Reading an antibody interface, one edit at a time

How does an antibody hold a surface that is greasy in one place and charged in the next? That is the problem posed by our target, an SCP2 sterol-binding domain-containing protein from Nocardia. A greasy patch asks for side chains that shed water easily, while charged residues ask for partners of the opposite sign. A binder has to meet both demands at once, using a heavy and a light chain.

Target sequence: MTRTLVLHAIFAEMPLRLLGDRVSGVESVVCWRIGQPQQVWTVTVAGAACTVHEGNSTVRPTVTLELETVPFLRMIAGQVGGMALMTTGRLRIKGSLTAARKIEDWFARD
Starting antibody, heavy and light variable domains: VH: EVQLLESGGDLIQPGGSLRLSCAASGVTLSKHAMSWVRQAPGKGLEWVSIILVKGITYYADSVKGRFTISRDNSKNTLYLQMHSLRAEDTAVYYCARNTEDNYIDVWGKGTTVTVSS VL: DIVMTQSPSFLSASVGDRVTITCRASQGIKSKLAWYQQKPGKAPKLLIQAASKLQSGVPSRFSGSGSGTEFTLTISSLQPEDFATYYCQQYDNILWTFGQGTKVEIK

Computed backbone of the complex, before any changes:
């Protein structure tokens, strides 16, 4: 499976992942910029709804997360934390650090 | 073996300025987040500042606007520039290396700053 | 800021005693908690990372447990070299914070 197909699969599944846990009170627009060349994904969480689309946000995102594909996959798999990626320079965060910290909970498993 | 050695601590009057240095050996400083942590006499540990691998900096509210963390990669040295010093800045200042998971695994020996009239 | 509160602040114990120190976080920090030991006039030394993972070279009588907001450091049989001050520290938030310390003295 190519990196492009893997990213599409992950982001297509993301609305289901967020519905399986608490999302009340979370309102954010999260822009992901992954890999070289960059693939751009926008995740919008409002109320109990989560929507995902490929491409830039039409509004100013709450936070933009920029990282290479392998670090992203390791983070999704729970092998490395987002804060550790940021402090080591493998993840660039623009915008709300508070929102960024909450995103780690998106990938937690039971 | 990783070693961190602080210097530049001194006795200084309130309102003064001082620059602390931390020379590193056995590690390339630019590959790690690096912190300053201080300890007032008879008191506990207080985190002061961090510089991240990509150069982004954060400060405790108590020092924000007065202290600047920086590093010189060619000298493998971390700095803390302190301005507008106050009596409550009196402490031993430790240079510290943050691991990739962000806990501190290496501490320097400390350098003492005394702010007194 | 995440406030870290240690209990007790001061503890008097005898060699051979089991010692337990607690650390409470004002909000959840998962297991991102470290314990440090500091002897008078010395820099702190890392004992435990990730709440329960012993650092290499640290005696097995030291152990840590907990997650979320409640954490403990246990010394199963206190030795003379263990009389020191112990600090917890959270590293879940970039604005790192320490507990106020627990001084362990000989009875």
């Amino acid at each position: 499976m190519t990196r492009t197909l893997v990213l599409h699969a992950i982001f297509a599944e993301m609305p289901l992942r967020l519905l399986g846990d608490r999302v009340s009170g979370v309102e954010s627009v999260v822009c992901w910029r992954i890999g070289q060349p960059q693939q751009v994904w926008t995740v919008t969480v409002a109320g109990a709804a989560c929507t995902v689309h490929e491409g830039n946000s039409t509004v100013r995102p709450t936070v933009t997360l920029e990282l290479e594909t392998v670090p992203f996959l390791r983070m999704i798999a729970g092998q490395v934390g987002g804060m550790a990626l940021m402090t080591t320079g493998r993840l660039r965060i623009k915008g709300s650090l508070t929102a960024a910290r909450k995103i780690e909970d998106w990938f937690a498993r039971d | 073996e990783v070693q961190l050695l602080e210097s530049g601590g001194d006795l200084i009057q309130p309102g003064g300025s001082l620059r602390l240095s931390c020379a590193a050996s056995g590690v390339t400083l630019s590959k790690h987040a690096m912190s300053w942590v201080r300890q007032a006499p008879g008191k506990g540990l207080e985190w002061v500042s961090i510089i991240l691998v990509k150069g982004i900096t954060y400060y405790a509210d108590s020092v924000k606007g007065r202290f600047t963390i920086s590093r010189d990669n060619s000298k493998n040295t971390l700095y803390l520039q302190m301005h507008s010093l106050r009596a409550e800045d009196t402490a031993v200042y430790y240079c510290a290396r943050n691991t990739e998971d962000n806990y501190i695994d290496v501490w320097g020996k400390g350098t003492t700053v005394t702010v007194s009239s | 800021d995440i406030v870290m509160t240690q209990s007790p602040s001061f503890l008097s114990a005898s060699v051979g005693d089991r010692v337990t120190i607690t650390c409470r976080a004002s909000q959840g920090i998962k297991s991102k908690l470290a314990w440090y030991q500091q002897k008078p006039g010395k820099a702190p030394k890392l004992l435990i990372q990730a709440a329960s993972k012993l650092q290499s070279g640290v005696p097995s009588r030291f152990s840590g447990s907990g997650s979320g907001t409640e954490f403990t450091l246990t010394i199963s049989s206190l030795q003379p070299e263990d009389f020191a001050t112990y600090y917890c520290q959270q590293y879940d938030n970039i604005l790192w914070t320490f507990g106020q310390g627990t001084k362990v003295e000989i009875k």

Residues are numbered straight along each chain, not by an antibody scheme. The site offers M83, M86 and L97 as its greasy part, T87 and T88 beside them, and R101, K102, E104 and D105 as its charged part. Every verdict on binding below comes from a predicted interface score, and the structures are predicted too; nothing here is measured. The starting antibody has no pose the model is sure of. Each mutant is built on the current lead, which at first is that starting antibody.

Are heavy N102F and light I94K, made together, something I'd regret ordering, binding-wise? Probably; binding is predicted to get worse. N102 sits in the third heavy loop (CDR-H3) and I94 in the third light loop (CDR-L3). Neither the old version nor the new one has a trustworthy placement, so no contact can explain the result. We can only note that one edit adds a large aromatic ring and the other a positive charge. The starting antibody stays the current lead.

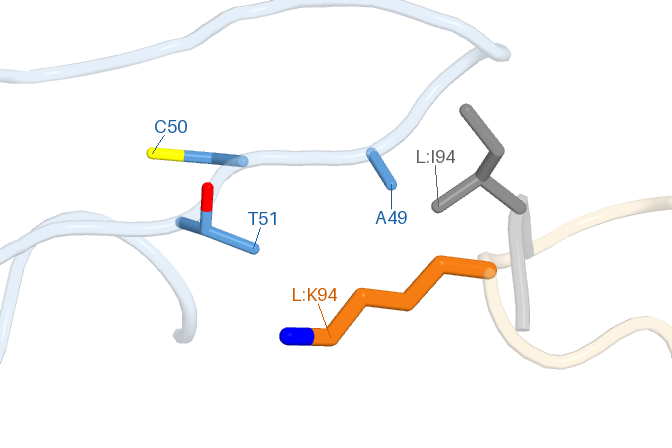
Light I94K near the target's A49, C50 and T51, with the old side chain in gray, the new one in orange and the target's residues in blue. These views use one predicted model apiece and draw its polar contacts as dashes; only those that persist from model to model count as bonds in the text.

Take light Q27E and light I94L next. Is this binder a worse binder after the two edits than the current lead is? No, it is predicted to bind better. The model now settles on a pose. In it, E27, in the first light loop (CDR-L1), forms a salt bridge with the target's R101 and K102, and L94 rests against the target's M83. A negative charge facing two positive ones is a likely reason for the gain, though the edits arrive together and the credit can't be divided. Both are carried forward in a new lead.

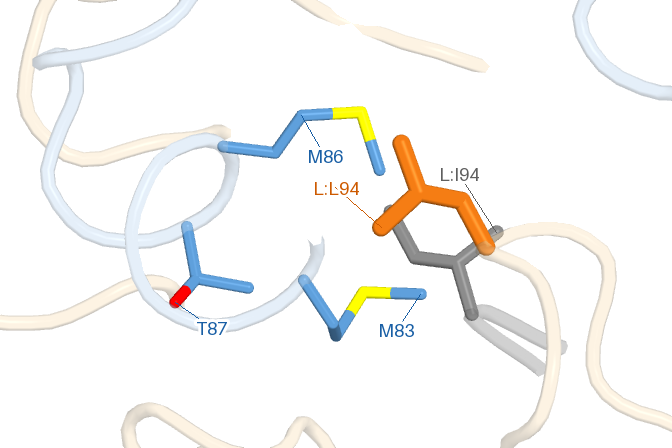
Light I94L near the target's M83, M86 and T87.

Should heavy Y58F, light E27P and light G28P go into the affinity-maturation round? No; together they seem to undermine binding badly, by prediction. In the current lead, Y58, in the second heavy loop (CDR-H2), lies against the target's L97. E27 holds its salt bridge with R101 and K102, and the backbone of G28 hydrogen-bonds to R101. The mutant has no dependable pose, so we can't follow what becomes of these contacts. Proline carries no charge, so losing E27's pairing may be part of the trouble. The lead is unchanged.

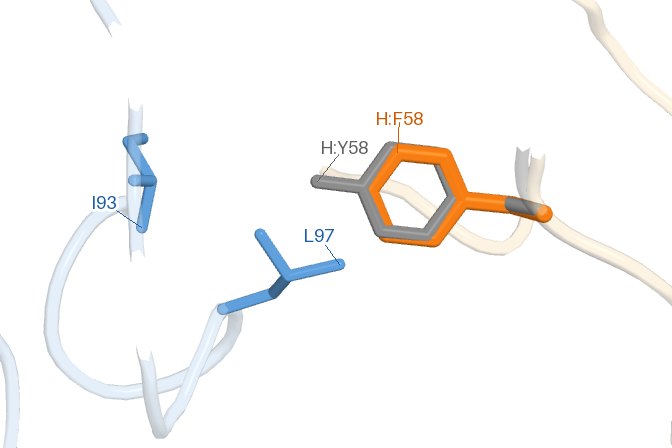
Heavy Y58F near the target's I93 and L97.

Does the variant with light K30P and light L94F bind the target more tightly than the current lead does? No, far less tightly, the model predicts. K30, in CDR-L1, makes salt bridges with the target's E104 and D105 and also lies along E104. L94 touches M83. Afterwards no reliable pose remains. Proline can't replace lysine's positive charge, which probably matters beside two acids, but the phenylalanine comes in at the same time and may share the blame. Neither edit is kept.

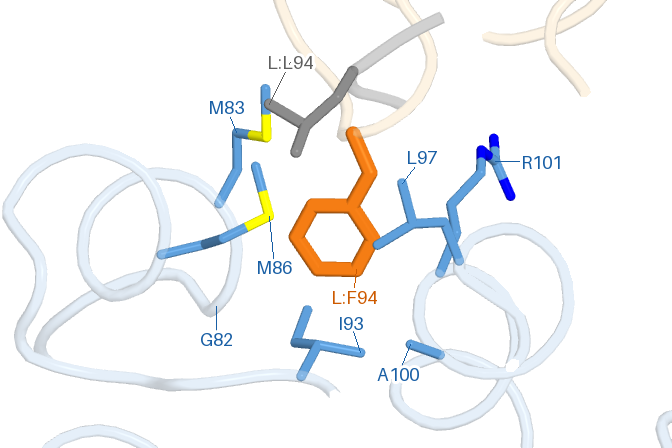
Light L94F near the target's G82, M83, M86, I93, L97, A100 and R101.

Would I regret ordering heavy A33T with heavy Y58Q, binding-wise? Probably; binding is predicted to get much worse. A33, in the first heavy loop (CDR-H1), only grazes the target's T87, whereas Y58 makes fuller contact with L97. The mutant's pose can't be trusted, so the new contacts are unknown. Glutamine's polar side chain is perhaps a poorer match for greasy L97, but the pair doesn't let us separate that from the change at 33. The lead stays.

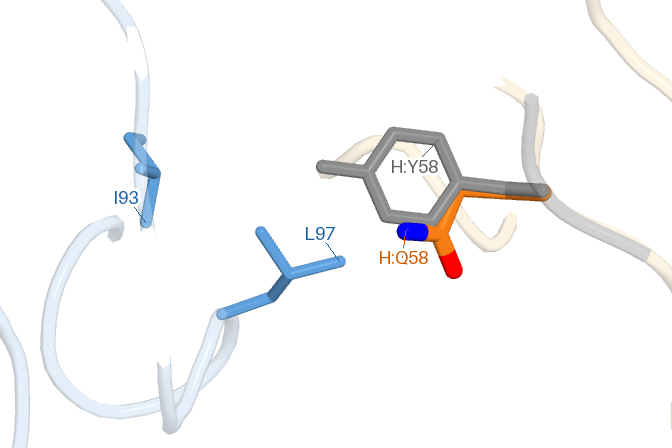
Heavy Y58Q near the target's I93 and L97.

Now heavy V53Q and heavy N102I. Is this binder a worse binder after them than the current lead is? Yes, it is predicted to bind far worse. V53, in CDR-H2, lies against the target's T87 and T88, and its backbone shares a hydrogen bond with the backbone of T87. N102 covers M83 and T87. No confident placement survives the edits. Glutamine is bulkier than valine and may fit less well at 53, but that is only an inference, since position 102 changes too. The lead is not replaced.

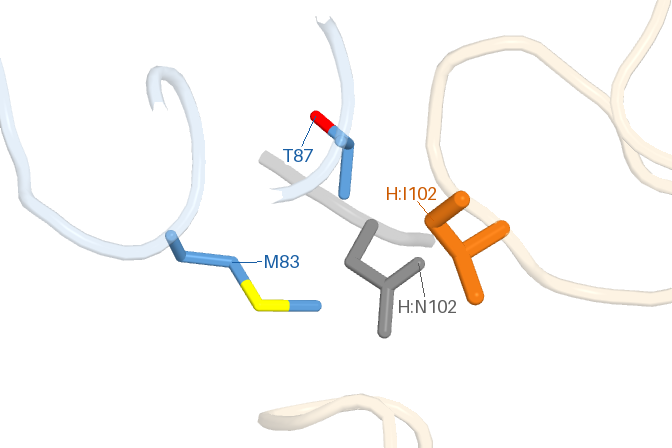
Heavy N102I near the target's M83 and T87.

Should heavy A33G, heavy E100G and heavy N102L go into the affinity-maturation round? No; as a set they seem to undermine binding severely, in the model's estimate. A33 has little contact to lose. E100, in CDR-H3, has more: its side chain rests against the target's A84 and T88, and its backbone hydrogen-bonds to T87. N102 contacts M83 and T87. Glycine has no side chain to rest on anything, which may explain part of the fall. With three edits and no dependable pose, we can't say how much. The lead holds.

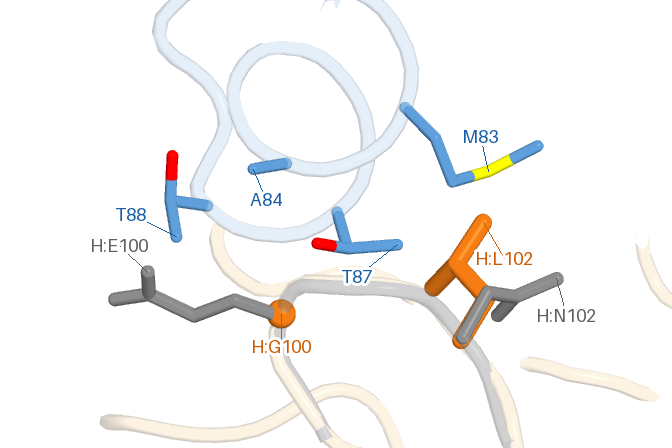
Heavy E100G and heavy N102L near the target's M83, A84, T87 and T88.

Does the variant with heavy Y58H, heavy D101E and light E27Y bind the target more tightly than the current lead does? No, far less tightly, according to the prediction. D101, in CDR-H3, makes only slight contact with the target's M83 and A84. Y58 has its contact with L97, and E27 its salt bridge with R101 and K102. The new pose is uncertain. Tyrosine lacks glutamate's negative charge, so it probably can't do the same job opposite two basic residues. The other edits may contribute, and none is carried forward.

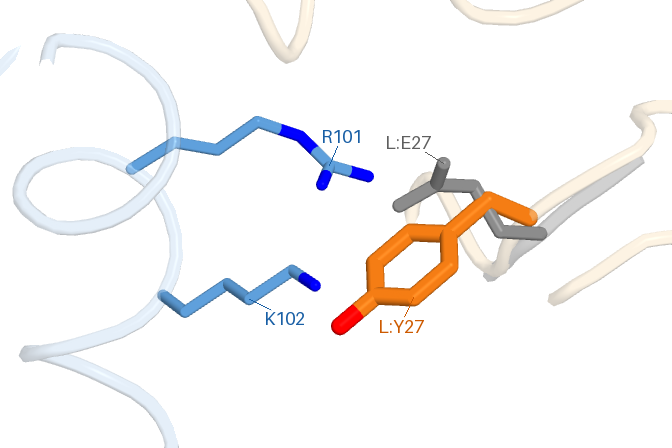
Light E27Y near the target's R101 and K102.

Are heavy K54P and light L94I something I'd regret ordering, binding-wise? Not really; predicted binding is about unchanged. K54, in CDR-H2, rests against the target's G89, and P54 does the same. At light 94, leucine touches M83, while isoleucine touches both M83 and M86. Heavy E100 also picks up a salt bridge with the target's R90. Leucine and isoleucine are alike in size and greasiness, which fits a near tie. The extra contacts bring no clear predicted gain, and the lead stays as it was.

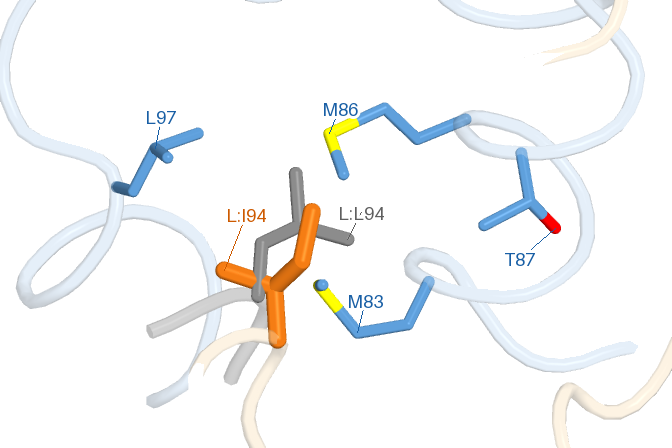
Light L94I near the target's M83, M86, T87 and L97.

Consider heavy L52I together with heavy Y58Q. Is this binder a worse binder after these edits than the current lead is? Yes, it is expected to bind far worse. L52, in CDR-H2, makes only light contact with the target's M86 and T87, while Y58 lies against L97. The mutant has no trustworthy pose. As before, a polar glutamine may suit L97 poorly, but it comes with a companion edit once more, so its own effect remains unproven. The lead is unchanged.

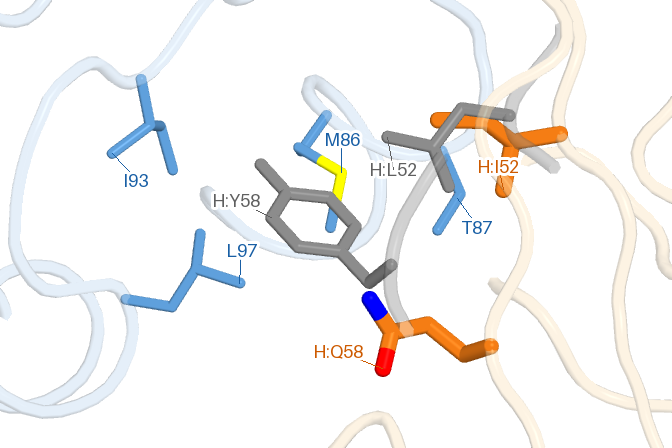
Heavy L52I and heavy Y58Q near the target's M86, T87, I93 and L97.

Should heavy I56Q, heavy N102I and light L94I go into the affinity-maturation round? Yes; together they seem to boost binding, by prediction. I56, in CDR-H2, has no lasting contact with the target, and Q56 just brushes I93. I102 keeps the contacts that N102 had with M83 and T87. Light I94 now meets M86 instead of M83. Elsewhere, heavy Y58 reaches M86, and the backbone of light D92 hydrogen-bonds to R101. The added contacts may help, but no single edit can claim them. All three enter the new lead.

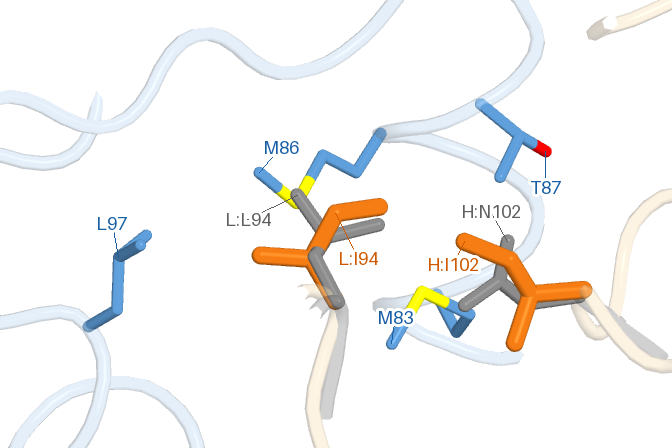
Heavy N102I and light L94I near the target's M83, M86, T87 and L97.

Does the variant with light E27Q and light K30L bind the target more tightly than the current lead does? No, far less tightly, the model predicts. E27 is paired with the target's R101 and K102, and K30 with E104 and D105. Glutamine and leucine are both uncharged, so neither can form a salt bridge. That is a likely cause of the drop, although the mutant's pose is unreliable and the two losses can't be weighed separately. Both original residues stay in the lead.

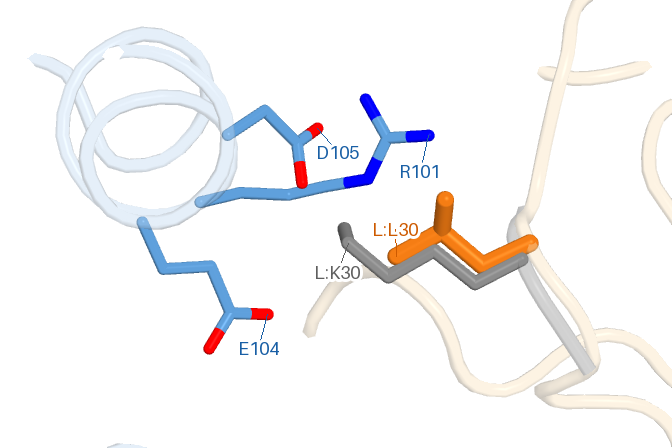
Light K30L near the target's R101, E104 and D105.

Would I regret ordering heavy I102N with light W96I, binding-wise? No, the pair is predicted to improve binding. N102 rests against the target's M83 and T87, just as I102 did. Light 96, in CDR-L3, has no lasting contact with the target before or after. Around them, light I2, a framework residue, now lies against R101 and light L95 against L97, while heavy L52 loses M86 and light D92 loses its backbone hydrogen bond to R101. These mixed changes don't clearly explain the gain. Both edits are carried forward, which returns heavy 102 to asparagine.

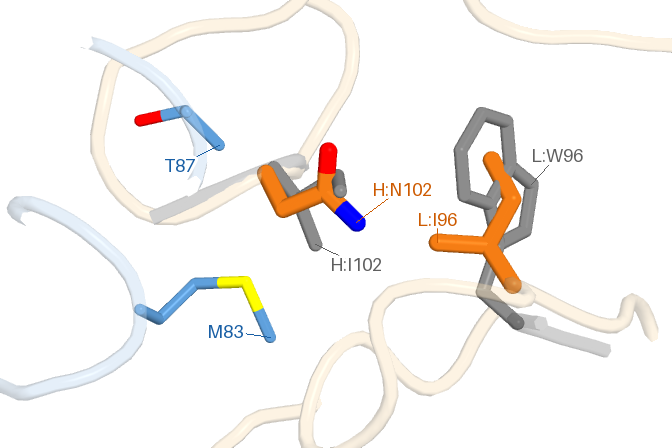
Heavy I102N and light W96I near the target's M83 and T87.

Try heavy Y58F, heavy N102I and light I94L. Is this binder a worse binder after the three edits than the current lead is? Yes, it is predicted to bind far worse. Yet the contacts look healthy. F58 keeps L97 and adds M86, I102 keeps M83 and T87, and L94 keeps M83, M86 and L97. Heavy L52 even gains M86. Nothing in this list accounts for so large a fall, and it is better to say so than to invent a cause. The lead stands.

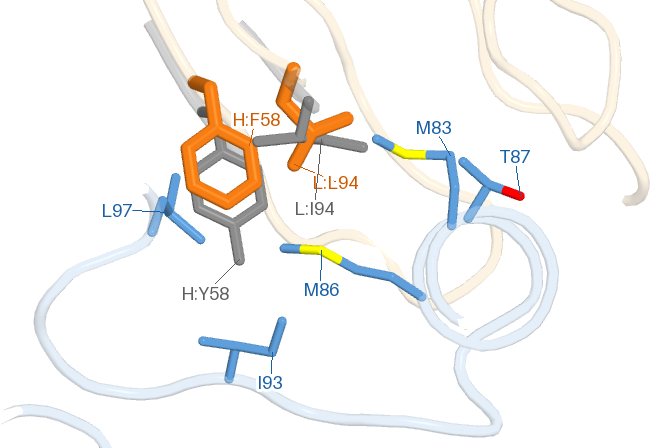
Heavy Y58F and light I94L near the target's M83, M86, T87, I93 and L97.

Should light E27Q and light D92I go into the affinity-maturation round? No; the two seem to undermine binding, in the model's view. E27 gives up its salt bridge with R101 and K102, and Q27 makes a hydrogen bond to R101 instead. D92 has a salt bridge with R101, though it also sits near the like-charged E104; I92 only rests against R101. Light N93 gains a hydrogen bond to R101, but contacts from I2, G28 and K30 are lost. Removing two negative charges near R101 probably costs more than the new bonds return. The lead is kept.

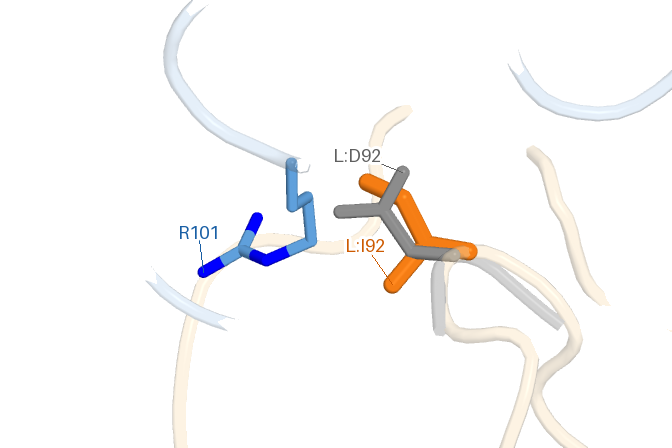
Light D92I near the target's R101.

Does the variant with heavy Q56R and heavy Y58L bind the target more tightly than the current lead does? No, about as tightly, by prediction. Q56 barely meets the target's R92 and I93. R56 hydrogen-bonds through its side chain to the backbone of I93, but brings its positive charge close to R92. L58 still lies against L97, as Y58 did. Light I2 and light I94 lose contacts with R101 and L97, and heavy L52 trades T87 for M86. The new bond and the nearby like charge may offset each other. The lead remains.

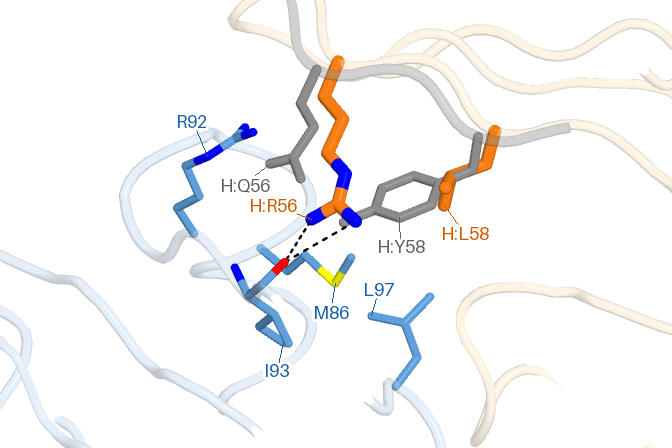
Heavy Q56R and heavy Y58L near the target's M86, R92, I93 and L97.

Are heavy Y58L and heavy T99L something I'd regret ordering, binding-wise? Probably; predicted binding gets worse. This time L58 only skims M86 and L97, where Y58 has solid contact with L97. T99, in CDR-H3, barely meets T87, and L99 has no lasting contact at all. Light I2 and light L95 also lose their hold on R101 and L97. Leucine is smaller than tyrosine, which may leave L97 less well covered, though T99L could contribute as well. The lead is not replaced.

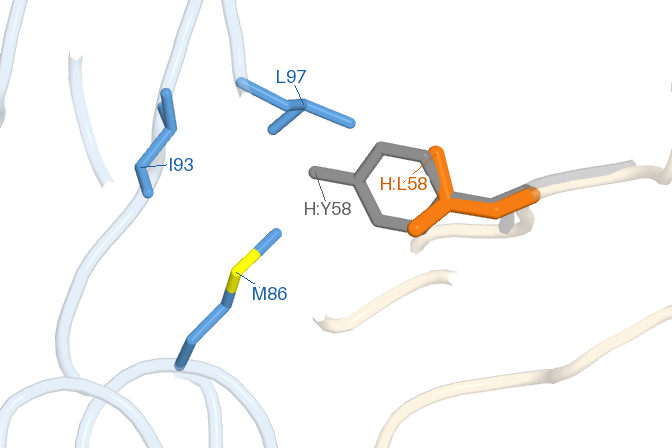
Heavy Y58L near the target's M86, I93 and L97.

So which design comes out on top? It is the lead formed by heavy I102N and light W96I, predicted to bind far better than the starting antibody, with a confident modelled interface. Since heavy 102 and light 94 have both returned to their original residues, it differs from the start at just three positions: heavy I56Q, light Q27E and light W96I.

Best design, heavy and light variable domains: VH: EVQLLESGGDLIQPGGSLRLSCAASGVTLSKHAMSWVRQAPGKGLEWVSIILVKGQTYYADSVKGRFTISRDNSKNTLYLQMHSLRAEDTAVYYCARNTEDNYIDVWGKGTTVTVSS VL: DIVMTQSPSFLSASVGDRVTITCRASEGIKSKLAWYQQKPGKAPKLLIQAASKLQSGVPSRFSGSGSGTEFTLTISSLQPEDFATYYCQQYDNILITFGQGTKVEIK

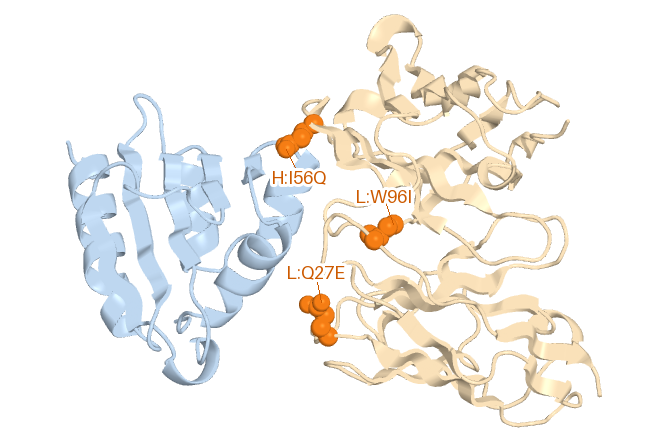
The whole final complex, with the target in pale blue, the binder in pale orange and the side chains that differ from the start shown as orange spheres.

What, then, does this target want from a binder? The predictions favor a light chain that answers charge with charge: negative at 27 and 92, facing R101 (and K102 for E27), and positive at 30, facing E104 and D105. Every replacement tried at these positions fares worse, though always alongside another edit. Avoid neutral residues there, and leave G28 alone, since its backbone bonds to R101 and its one proline edit belongs to a failing set.

At light 94, the predictions favor a greasy, branched residue against M83, M86 and L97. Leucine and isoleucine both appear in leads; lysine and phenylalanine appear only in losing mutants. On the heavy chain, Y58 is the safest choice over L97. Glutamine, histidine and phenylalanine all sit in far weaker mutants, while leucine ties once and loses once. V53 and E100 are best kept for their contacts around T87 and T88, though each was tested only in company. Heavy 102 accepts asparagine or isoleucine in a lead, and heavy 54 seems to tolerate lysine or proline against G89.

Finally, treat contacts as clues, not as a verdict. One mutant keeps nearly all of its contacts and is still predicted to fall far behind, while light W96I joins a gain without touching the target steadily at all. Where edits travel together, the next useful step is to test them apart.